# Substitutions in a minibinder against a bacterial SH3 domain-containing protein

The target is a bacterial dipeptidyl-peptidase SH3 domain-containing protein from Erythrobacteraceae.

Target sequence: MPAEPLRLTGAVDRPVPGTLPLRGDLAHIALARTHLVQNYVAPLPGAVGARPTSLRLQPAEDSPVVAELAPAQPLEILDRAGAWIWVCLGPQGPSGYVPASALA

Starting binder sequence: MRRYRPSRAALLAVLDKYAEARRQYGDPDEAARQASAWFFRTHPVAEEDRELADAMLFNAFYRYERYGGDKDRVVAYMNRPPQ

A model of the two together, with the target as the first chain:
């Protein structure tokens, strides 16, 4: 079923961080009809490199981990934050950060 | 990974067209279609950016309604620097 239409009321949906490819200023283009942000991004296809890596909530080594990603796992590239890349596993998430060096 | 961001002038102009169409049609969906059509006729957008541009226009029209027709407030929000 499609998500509830946007309305002029206050905040309508605040997903748990990392569950959707959505952050305060940027979201995956697939969310354009259900979530308002300043900018949308059309992702690039990518994949995890030869070694497994952790998907992290924040672009930091000590960040909580959302998931463990297998070698060669497909993903979508959304943004770069220094040595970290913001990615998602699909347009409906999950999302998080991986080191740029961890990608194929 | 690509983004699309209309200029401040382009946003103000398309919001003026939206407001005009809103008065003429009374239906926000039709007004959005008319303003968007005008935008794409007058502001060339590469085919690969078309979906992003549509999303930004849709965002602008919804914000316009939420902000009581205050187009300067809409543009200020949409032109905030990203984090």
């Amino acid at each position: 079923m499609p998500a509830e239409p946007l309305r002029l009321t206050g905040a309508v949906d605040r997903p748990v961080p990392g569950t959707l490819p959505l952050r305060g200023d940027l979201a995956h283009i697939a969310l354009a009809r259900t979530h308002l942000v300043q900018n949308y991004v059309a992702p690039l296809p990518g994949a995890v490199g030869a070694r497994p890596t952790s998907l992290r909530l924040q672009p930091a080594e000590d960040s909580p981990v959302v998931a463990e990603l297998a070698p060669a796992q497909p993903l979508e590239i959304l943004d770069r934050a220094g040595a970290w890349i913001w990615v998602c596993l699909g347009p409906q998430g999950p999302s998080g950060y991986v080191p740029a060096s961890a990608l194929a | 990974m690509r983004r699309y961001r209309p200029s401040r002038a382009a946003l103000l102009a398309v919001l003026d067209k939206y407001a005009e169409a809103r008065r003429q049609y009374g239906d926000p969906d039709e007004a959005a279609r008319q303003a968007s059509a005008w935008f794409f006729r007058t502001h060339p957008v590469a085919e690969e950016d078309r979906e992003l541009a549509d999303a930004m226009l849709f965002n602008a029209f919804y914000r316009y309604e939420r902000y009581g027709g205050d187009k300067d407030r809409v543009v200020a929000y949409m032109n905030r620097p990203p984090q």

Every structure and outcome here comes from computational prediction, and none has been measured at the bench.

Step 1. With Met56Arg + Phe58Tyr, the modelled complex seems more loosely bound than the starting one. Binder Met56 only grazes the target, whereas Arg56 hydrogen-bonds to target Asn39 and the Gln38 backbone. Tyr58 keeps the ring against target Leu6, extends the packing to Leu8 and Arg33, and bonds to the backbone of Leu6 and Leu8. These added contacts do not explain the loss, and the starting design stays.

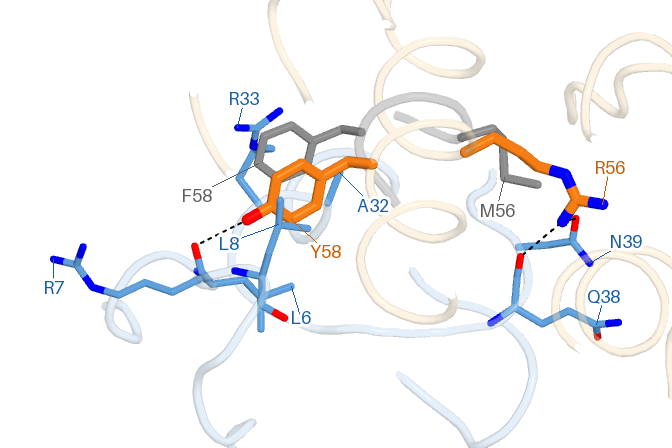
Phe58Tyr and Met56Arg near target Leu6, Leu8, Gln38 and Asn39, with old side chains gray, new ones orange and target residues blue. Throughout, dashed lines are the polar contacts of just the one model drawn; the discussion ignores those that don't recur across predictions.

Step 2. The Glu51Leu + Met56Gly variant looks, in prediction, like a worse binder than the starting design, and is dropped. Leu51 lies against target Ile29 as the glutamate does, while Gly56 gives up methionine's light contact with target Gln38, Asn39 and Tyr40. Glycine may also loosen the binder's third helix, though the two substitutions cannot be separated.

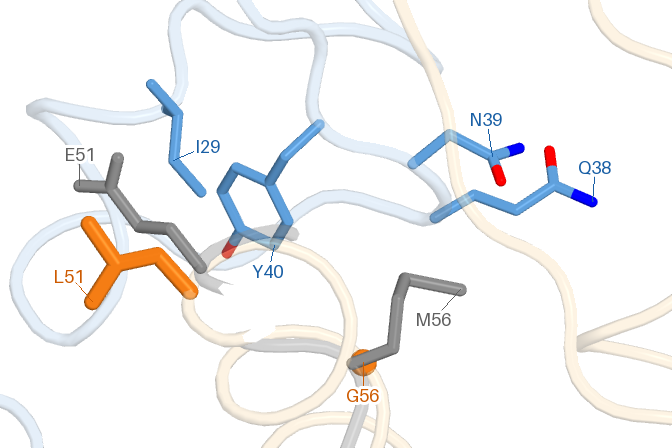
Glu51Leu and Met56Gly beside target Ile29, Gln38, Asn39 and Tyr40.

Step 3. Carrying Arg3His + Leu52Tyr + Glu65Trp + Gln83His, the binder is predicted to bind far worse than the starting design. It cannot be placed reliably, so only the old contacts offer clues. Binder Arg3 forms a salt bridge with target Asp79, and binder Leu52 sits among target Ile29, Tyr40 and Val41. A mostly neutral histidine would probably forfeit the bridge, and tyrosine may crowd the hydrophobic patch. None of the four is kept.

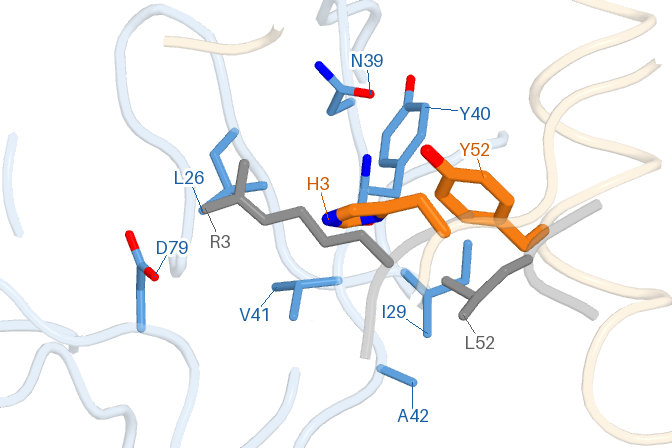
Leu52Tyr and Arg3His with target Leu26, Ile29, Tyr40, Val41 and Asp79.

Step 4. Modelling suggests that, upon Glu51Asp + Arg66Lys, the binder roughly retains its affinity. The shorter Asp51 only just reaches target Ile29, and Lys66 lacks arginine's hydrogen bond to the target Thr9 backbone. Both contacts therefore seem dispensable, at least when the charges are preserved. With no gain, the starting design stays.

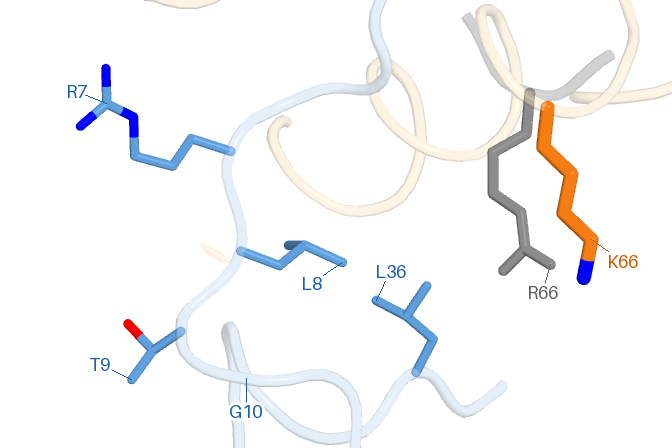
Arg66Lys near target Leu8, Thr9 and Gly10.

Step 5. The predicted effect of Arg5Ile + Leu52Arg + Arg66Gln + Pro81Asp is to weaken binding greatly. No trustworthy arrangement of the complex emerges, and the variant is discarded. Binder Arg5 and Pro81 make only glancing contacts, and the Arg66 bond already appears expendable. Suspicion thus falls on Leu52Arg, which would push a charge against target Ile29, Tyr40 and Val41, though it is not tested alone.

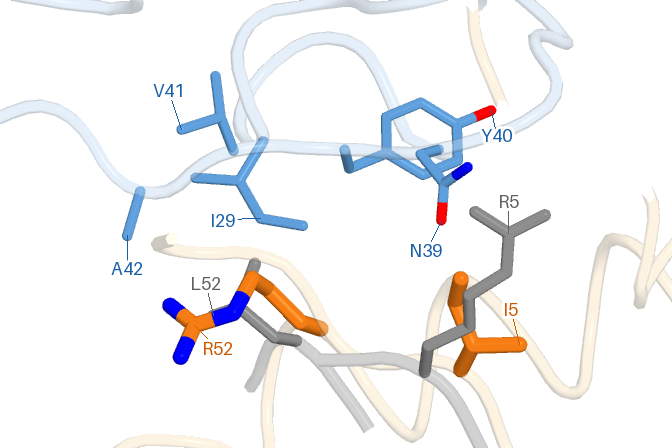
Leu52Arg and Arg5Ile with target Ile29, Asn39, Tyr40 and Val41.

Step 6. With Met1His + Ala37Lys + Arg66Gly + Tyr77Leu, the computed complex seems less tightly bound. His1 picks up target Leu44 but loses methionine's packing against Pro43 and Ile77. Binder Leu77 keeps the main-chain bond to target Gln38 without tyrosine's packing, Gly66 lets go of target Thr9, and binder position 37 has no lasting contact either way. Thinner packing may account for the decline, and the set is dropped.

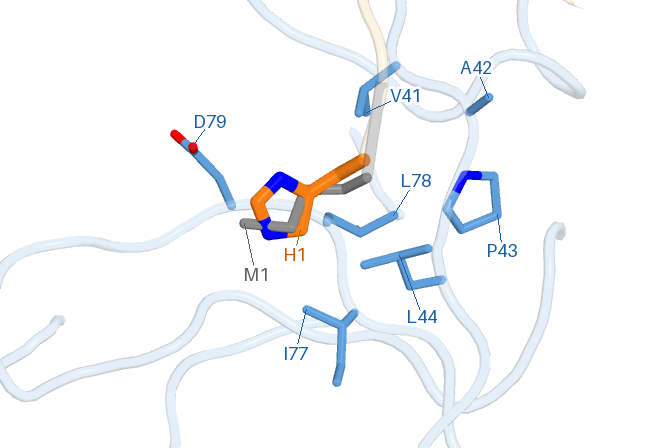
Met1His among target Val41, Pro43, Leu44, Ile77, Leu78 and Asp79.

Step 7. The Asp29Glu + Met56Arg + Phe58Tyr + Asn59Thr variant looks like a better binder in the model, and becomes the best design so far. Binder Asp29 makes no lasting contact, but the longer Glu29 lies against target Leu8 and bonds to its backbone. Thr59, like asparagine, touches target Leu36 and bonds to the Val37 backbone. Arg56 and Tyr58 repeat their hydrogen bonds from step 1, and the binder's Met78 backbone gains one to target Gln38. Since that pair alone fares worse, the turnaround depends on Asp29Glu, Asn59Thr or both.

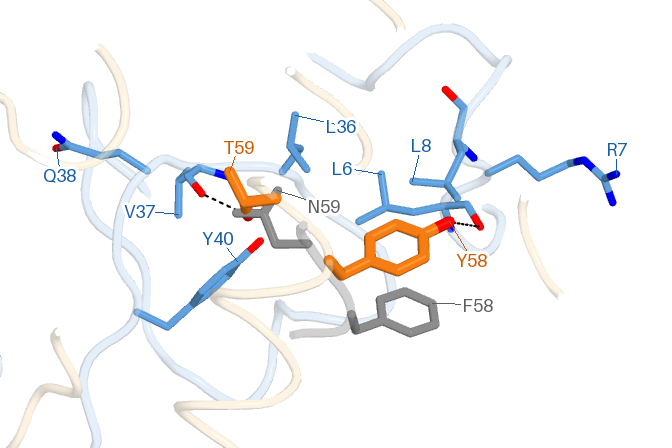
Phe58Tyr and Asn59Thr beside target Leu6, Leu8, Leu36 and Val37.

Step 8. Carrying Tyr18Phe + Glu65Val, the binder is expected to bind better than the best design so far, and both substitutions are carried forward. Either ring at position 18 rests on target Leu8, and either residue at 65 merely brushes it. Removing a hydroxyl and a charge may give that leucine more suitably nonpolar surroundings. However, binder Pro28 and Phe61 stop packing against it, so the contacts give no clear explanation.

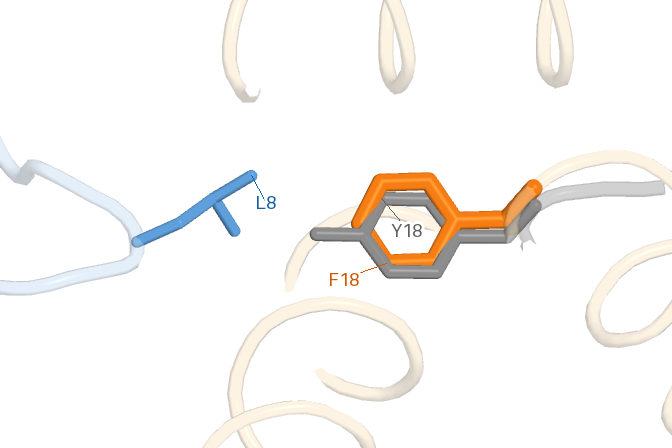
Tyr18Phe next to target Leu8.

Step 9. Modelling suggests that, upon Arg2Tyr + Pro81Leu, the binder loses much of its affinity, so neither is kept. Tyr2 preserves the packing and main-chain pairing with target Ala42. Leu81 loses proline's light touch on target Gln38, and the backbone bonds from binder Met78 and Gln83 to target Gln38 and Asp25 disappear. Proline's rigidity may hold the binder's tail in place, although the lost charge at position 2 could also matter.

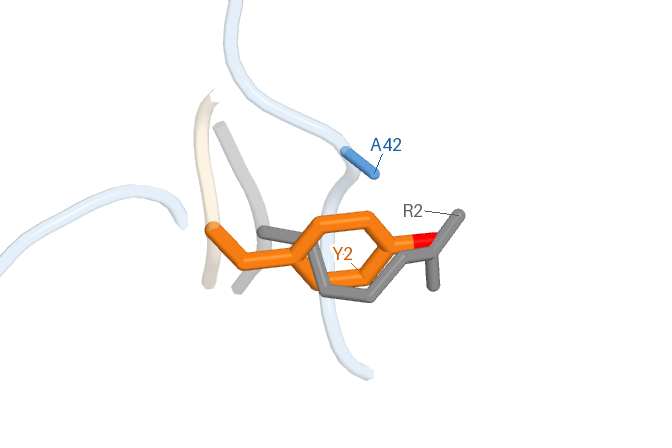
Arg2Tyr alongside target Ala42.

Step 10. What Thr59Ile + Tyr62Leu does to predicted binding is weaken it sharply. Ile59 adds packing against target Tyr40 but has no hydroxyl for the Val37 backbone. Leu62 still meets target Leu8 and Leu36, yet loses tyrosine's contact with Val12 and its bond to the Gly10 backbone. Binder Tyr58 also loses part of its hold. The target's loop backbone seems to need polar partners here, and the pair is rejected.

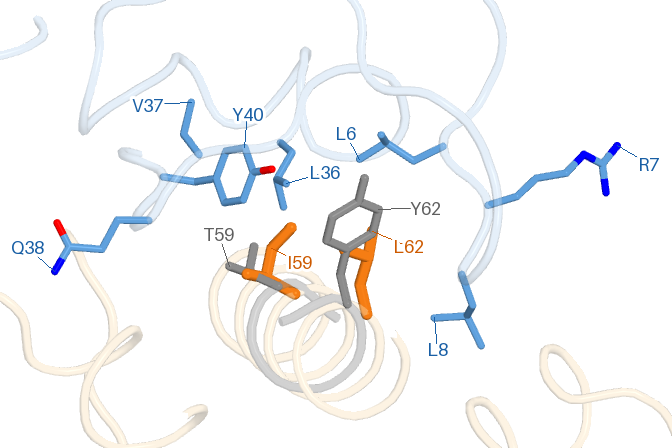
Tyr62Leu and Thr59Ile near target Leu8, Leu36, Val37 and Tyr40.

Step 11. With Glu29Asp + Arg56Pro + Tyr58Gly + Pro82Ala, the modelled complex seems more loosely bound. Asp29 lies against target Leu6 instead of bonding to Leu8, Pro56 gives up the bonds to target Gln38 and Asn39, and Gly58 has no ring to cover the two leucines. Proline and glycine are also poor helix formers. New contacts, including a backbone bond from Ala82 to target Asp25, apparently fail to compensate, and the variant is set aside.

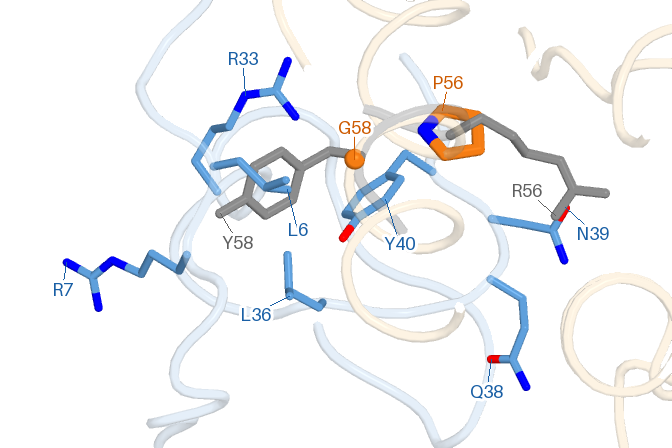
Tyr58Gly and Arg56Pro with target Leu6, Gln38, Asn39 and Tyr40.

Step 12. The Met1Gln + Thr59Asn variant looks, by computation, like a far worse binder than the best design so far, and is dropped. Gln1 touches the same target residues as methionine, and Asn59 even adds a bond to the target Gln38 backbone. Meanwhile, binder Tyr77 and Met78 each lose a bond to that glutamine. The cost may come from disturbing this network, or from setting a polar amide against target Val41, Leu44, Ile77 and Leu78.

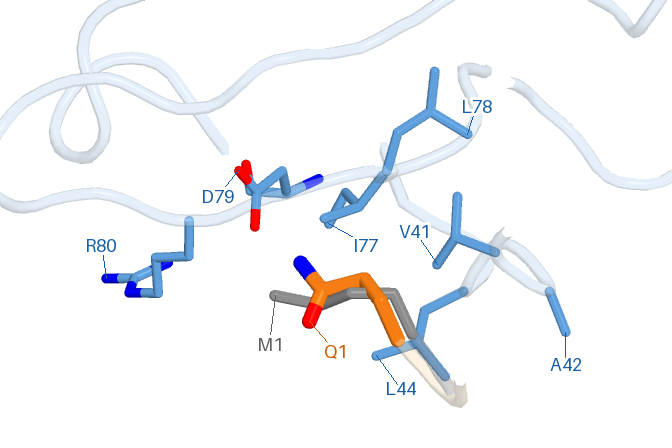
Met1Gln among target Val41, Leu44, Ile77, Leu78 and Asp79.

Step 13. Carrying Arg56Gln + Tyr58Val, the binder is predicted to bind much worse than the best design so far. Gln56 only skims target Gln38 and Asn39, Val58 scarcely reaches target Leu6 and Leu8, and the hydrogen bonds from both positions vanish. Although arginine and tyrosine bring no benefit in step 1, the present design seems to rely on the reach of at least one, and both stay.

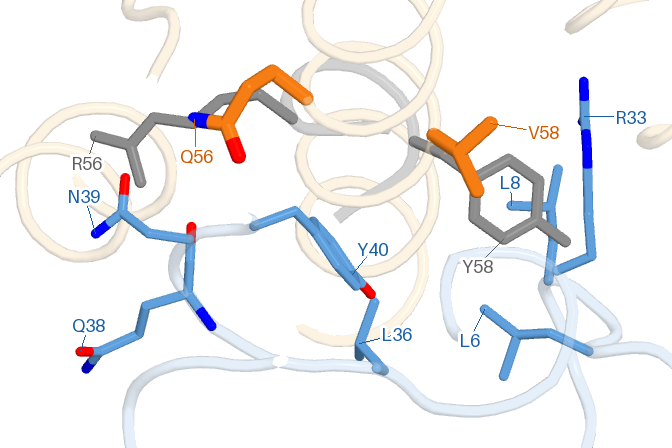
Tyr58Val and Arg56Gln near target Leu6, Leu8, Gln38 and Asn39.

Step 14. Modelling suggests that, upon Arg2Asp + Glu29Arg + Glu51Pro + Tyr62Phe, the binder suffers a large loss of affinity. Its placement is too uncertain to read new contacts. Phe62 lacks the hydroxyl that presumably bonds to target Gly10, Arg29 reverses the charge beside target Leu8, Asp2 reverses another beside target Ala42, and Pro51 may distort the third helix. Any of these could contribute, and none is kept.

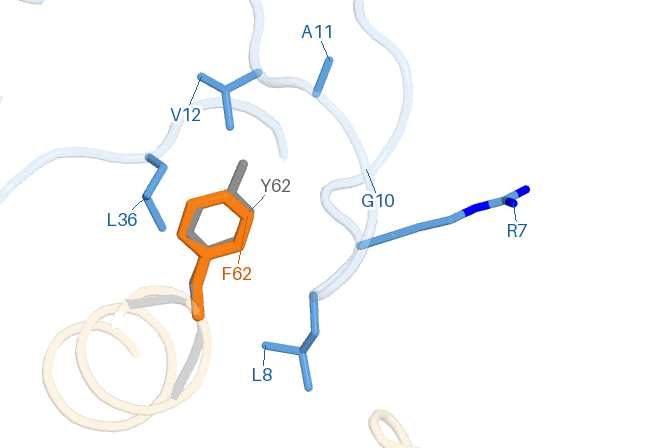
Tyr62Phe, with the variant laid onto the earlier design's pose, near target Leu8, Gly10, Val12 and Leu36.

Step 15. Arg5Phe + Arg56Lys + Arg63Ile + Tyr77Lys leaves predicted binding about as it is. Lys56 reproduces arginine's bonds to target Gln38 and Asn39, suggesting that either long, positive side chain can serve. Phe5 packs against target Asn39, which Arg5 only grazes, and position 63 stays out of contact. Binder Lys77, Met78 and Arg80 lose bonds to target Gln38, so gains and losses may cancel. The best design so far is unchanged.

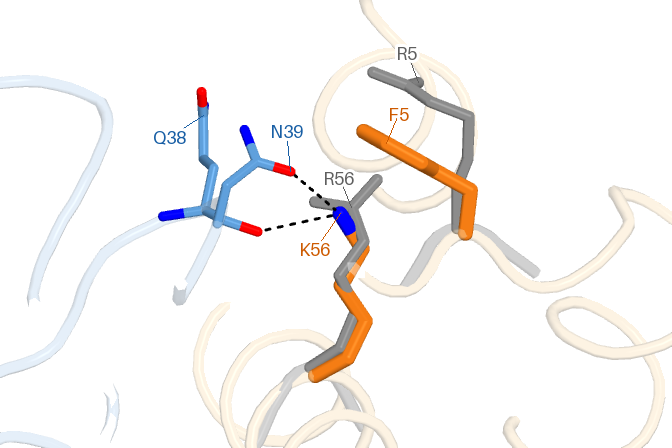
Arg56Lys and Arg5Phe beside target Gln38 and Asn39.

Step 16. With Phe18Arg + Leu52Met + Tyr62Glu + Asn79Asp, the computed complex seems less tightly bound. Arg18 and Glu62 trade aromatic packing around target Leu8 for salt bridges to target Glu4 and Arg7, respectively, though Arg18 also sits near the like charge of Arg7. Met52 loses target Ile29, and binder Asp79 loses a faint contact with target Gln38. The binder shifts, breaking its Arg2 pairing with target Ala42. The new bridges seem a poor exchange, and the variant is discarded.

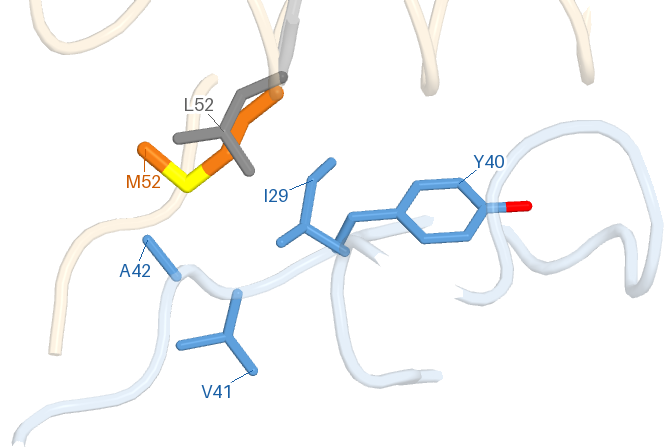
Leu52Met with target Ile29, Tyr40, Val41 and Ala42.

Step 17. The Pro6Leu + Ser36Ala variant looks, in prediction, like a better binder than the best design so far, and takes its place. Neither position makes lasting contact with the target before or after, and binder Arg56 actually loses its hydrogen bond to target Asn39, so the contacts do not explain the gain. Alanine may stabilize the second helix, or leucine may let the N-terminal loop settle differently.

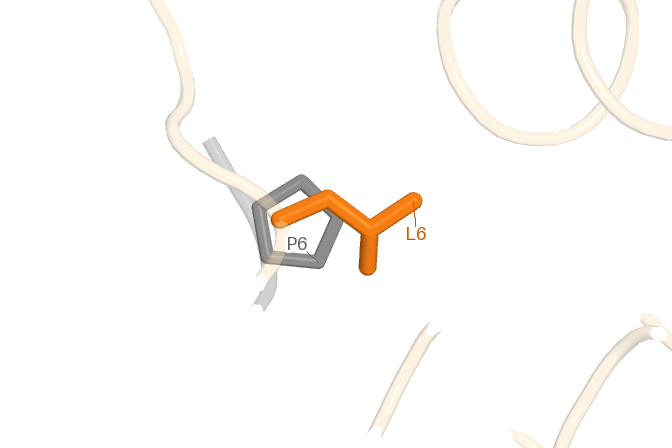
Pro6Leu in the binder, with no target residue close enough to be drawn.

Step 18. Carrying Ala55Ile + Tyr77Phe, the binder is expected to bind far worse than the best design so far. Ile55 keeps alanine's contact with target Tyr40 and adds Ala32, but binder Thr59 loses its bond to target Val37. Phe77 retains its packing and main-chain bond with target Gln38 while losing the bond to that residue's backbone. Because step 15 tolerates losing Tyr77, albeit alongside other substitutions, crowding by isoleucine is the likelier cause. Neither is kept.

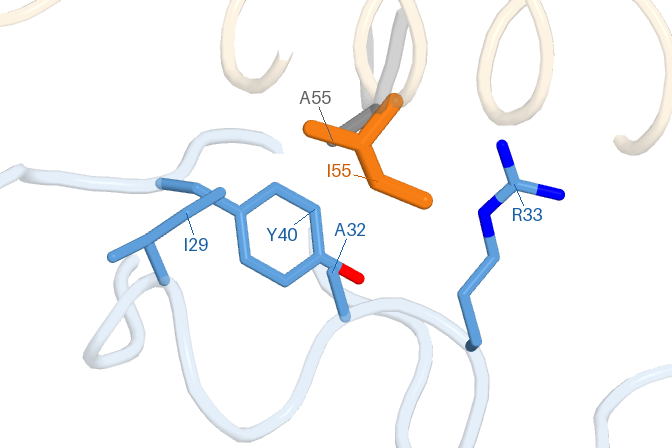
Ala55Ile among target Ile29, Ala32, Arg33 and Tyr40.

The best design overall is that of step 17, which is predicted to bind far better than the start. It carries Pro6Leu + Tyr18Phe + Asp29Glu + Ser36Ala + Met56Arg + Phe58Tyr + Asn59Thr + Glu65Val.

Final binder sequence: MRRYRLSRAALLAVLDKFAEARRQYGDPEEAARQAAAWFFRTHPVAEEDRELADARLYTAFYRYVRYGGDKDRVVAYMNRPPQ

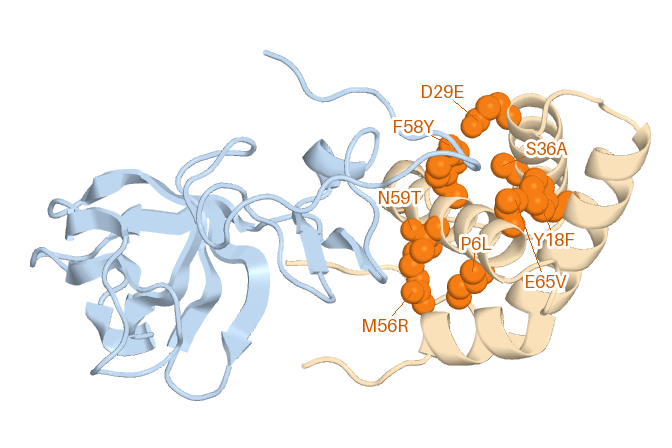
The whole final complex, with the target pale blue, the binder pale orange and side chains that differ from the start as orange spheres.

For this target, the predictions favor side chains that cover hydrophobic loop residues while hydrogen-bonding to the nearby backbone. Binder Glu29, Tyr58 and Tyr62 do this along target Leu6 to Val12, with binder Phe18 adding nonpolar cover, and Thr59 does it at target Leu36 and Val37. A long, positive donor at binder position 56 suits target Gln38 and Asn39. These preferences depend on context, since Arg56 and Tyr58 first appear in an improved design only alongside Glu29 and Thr59.

Around target Tyr40, the favored designs keep leucine at binder position 52 and a small residue at 55. At the binder's N terminus they keep a hydrophobic Met1, main-chain pairing from position 2 to target Ala42, and Arg3 opposite target Asp79. The tail contributes mainly backbone bonds, to target Gln38 and Asp25.

Because the substitutions come in groups, the warnings are inferences. The predictions argue against charge or a bulky ring at binder position 52, bulk at 55, glycine or proline in the third helix, replacing Pro81, stripping the hydroxyls from 58, 59 and 62, and trading aromatic packing around target Leu8 for salt bridges.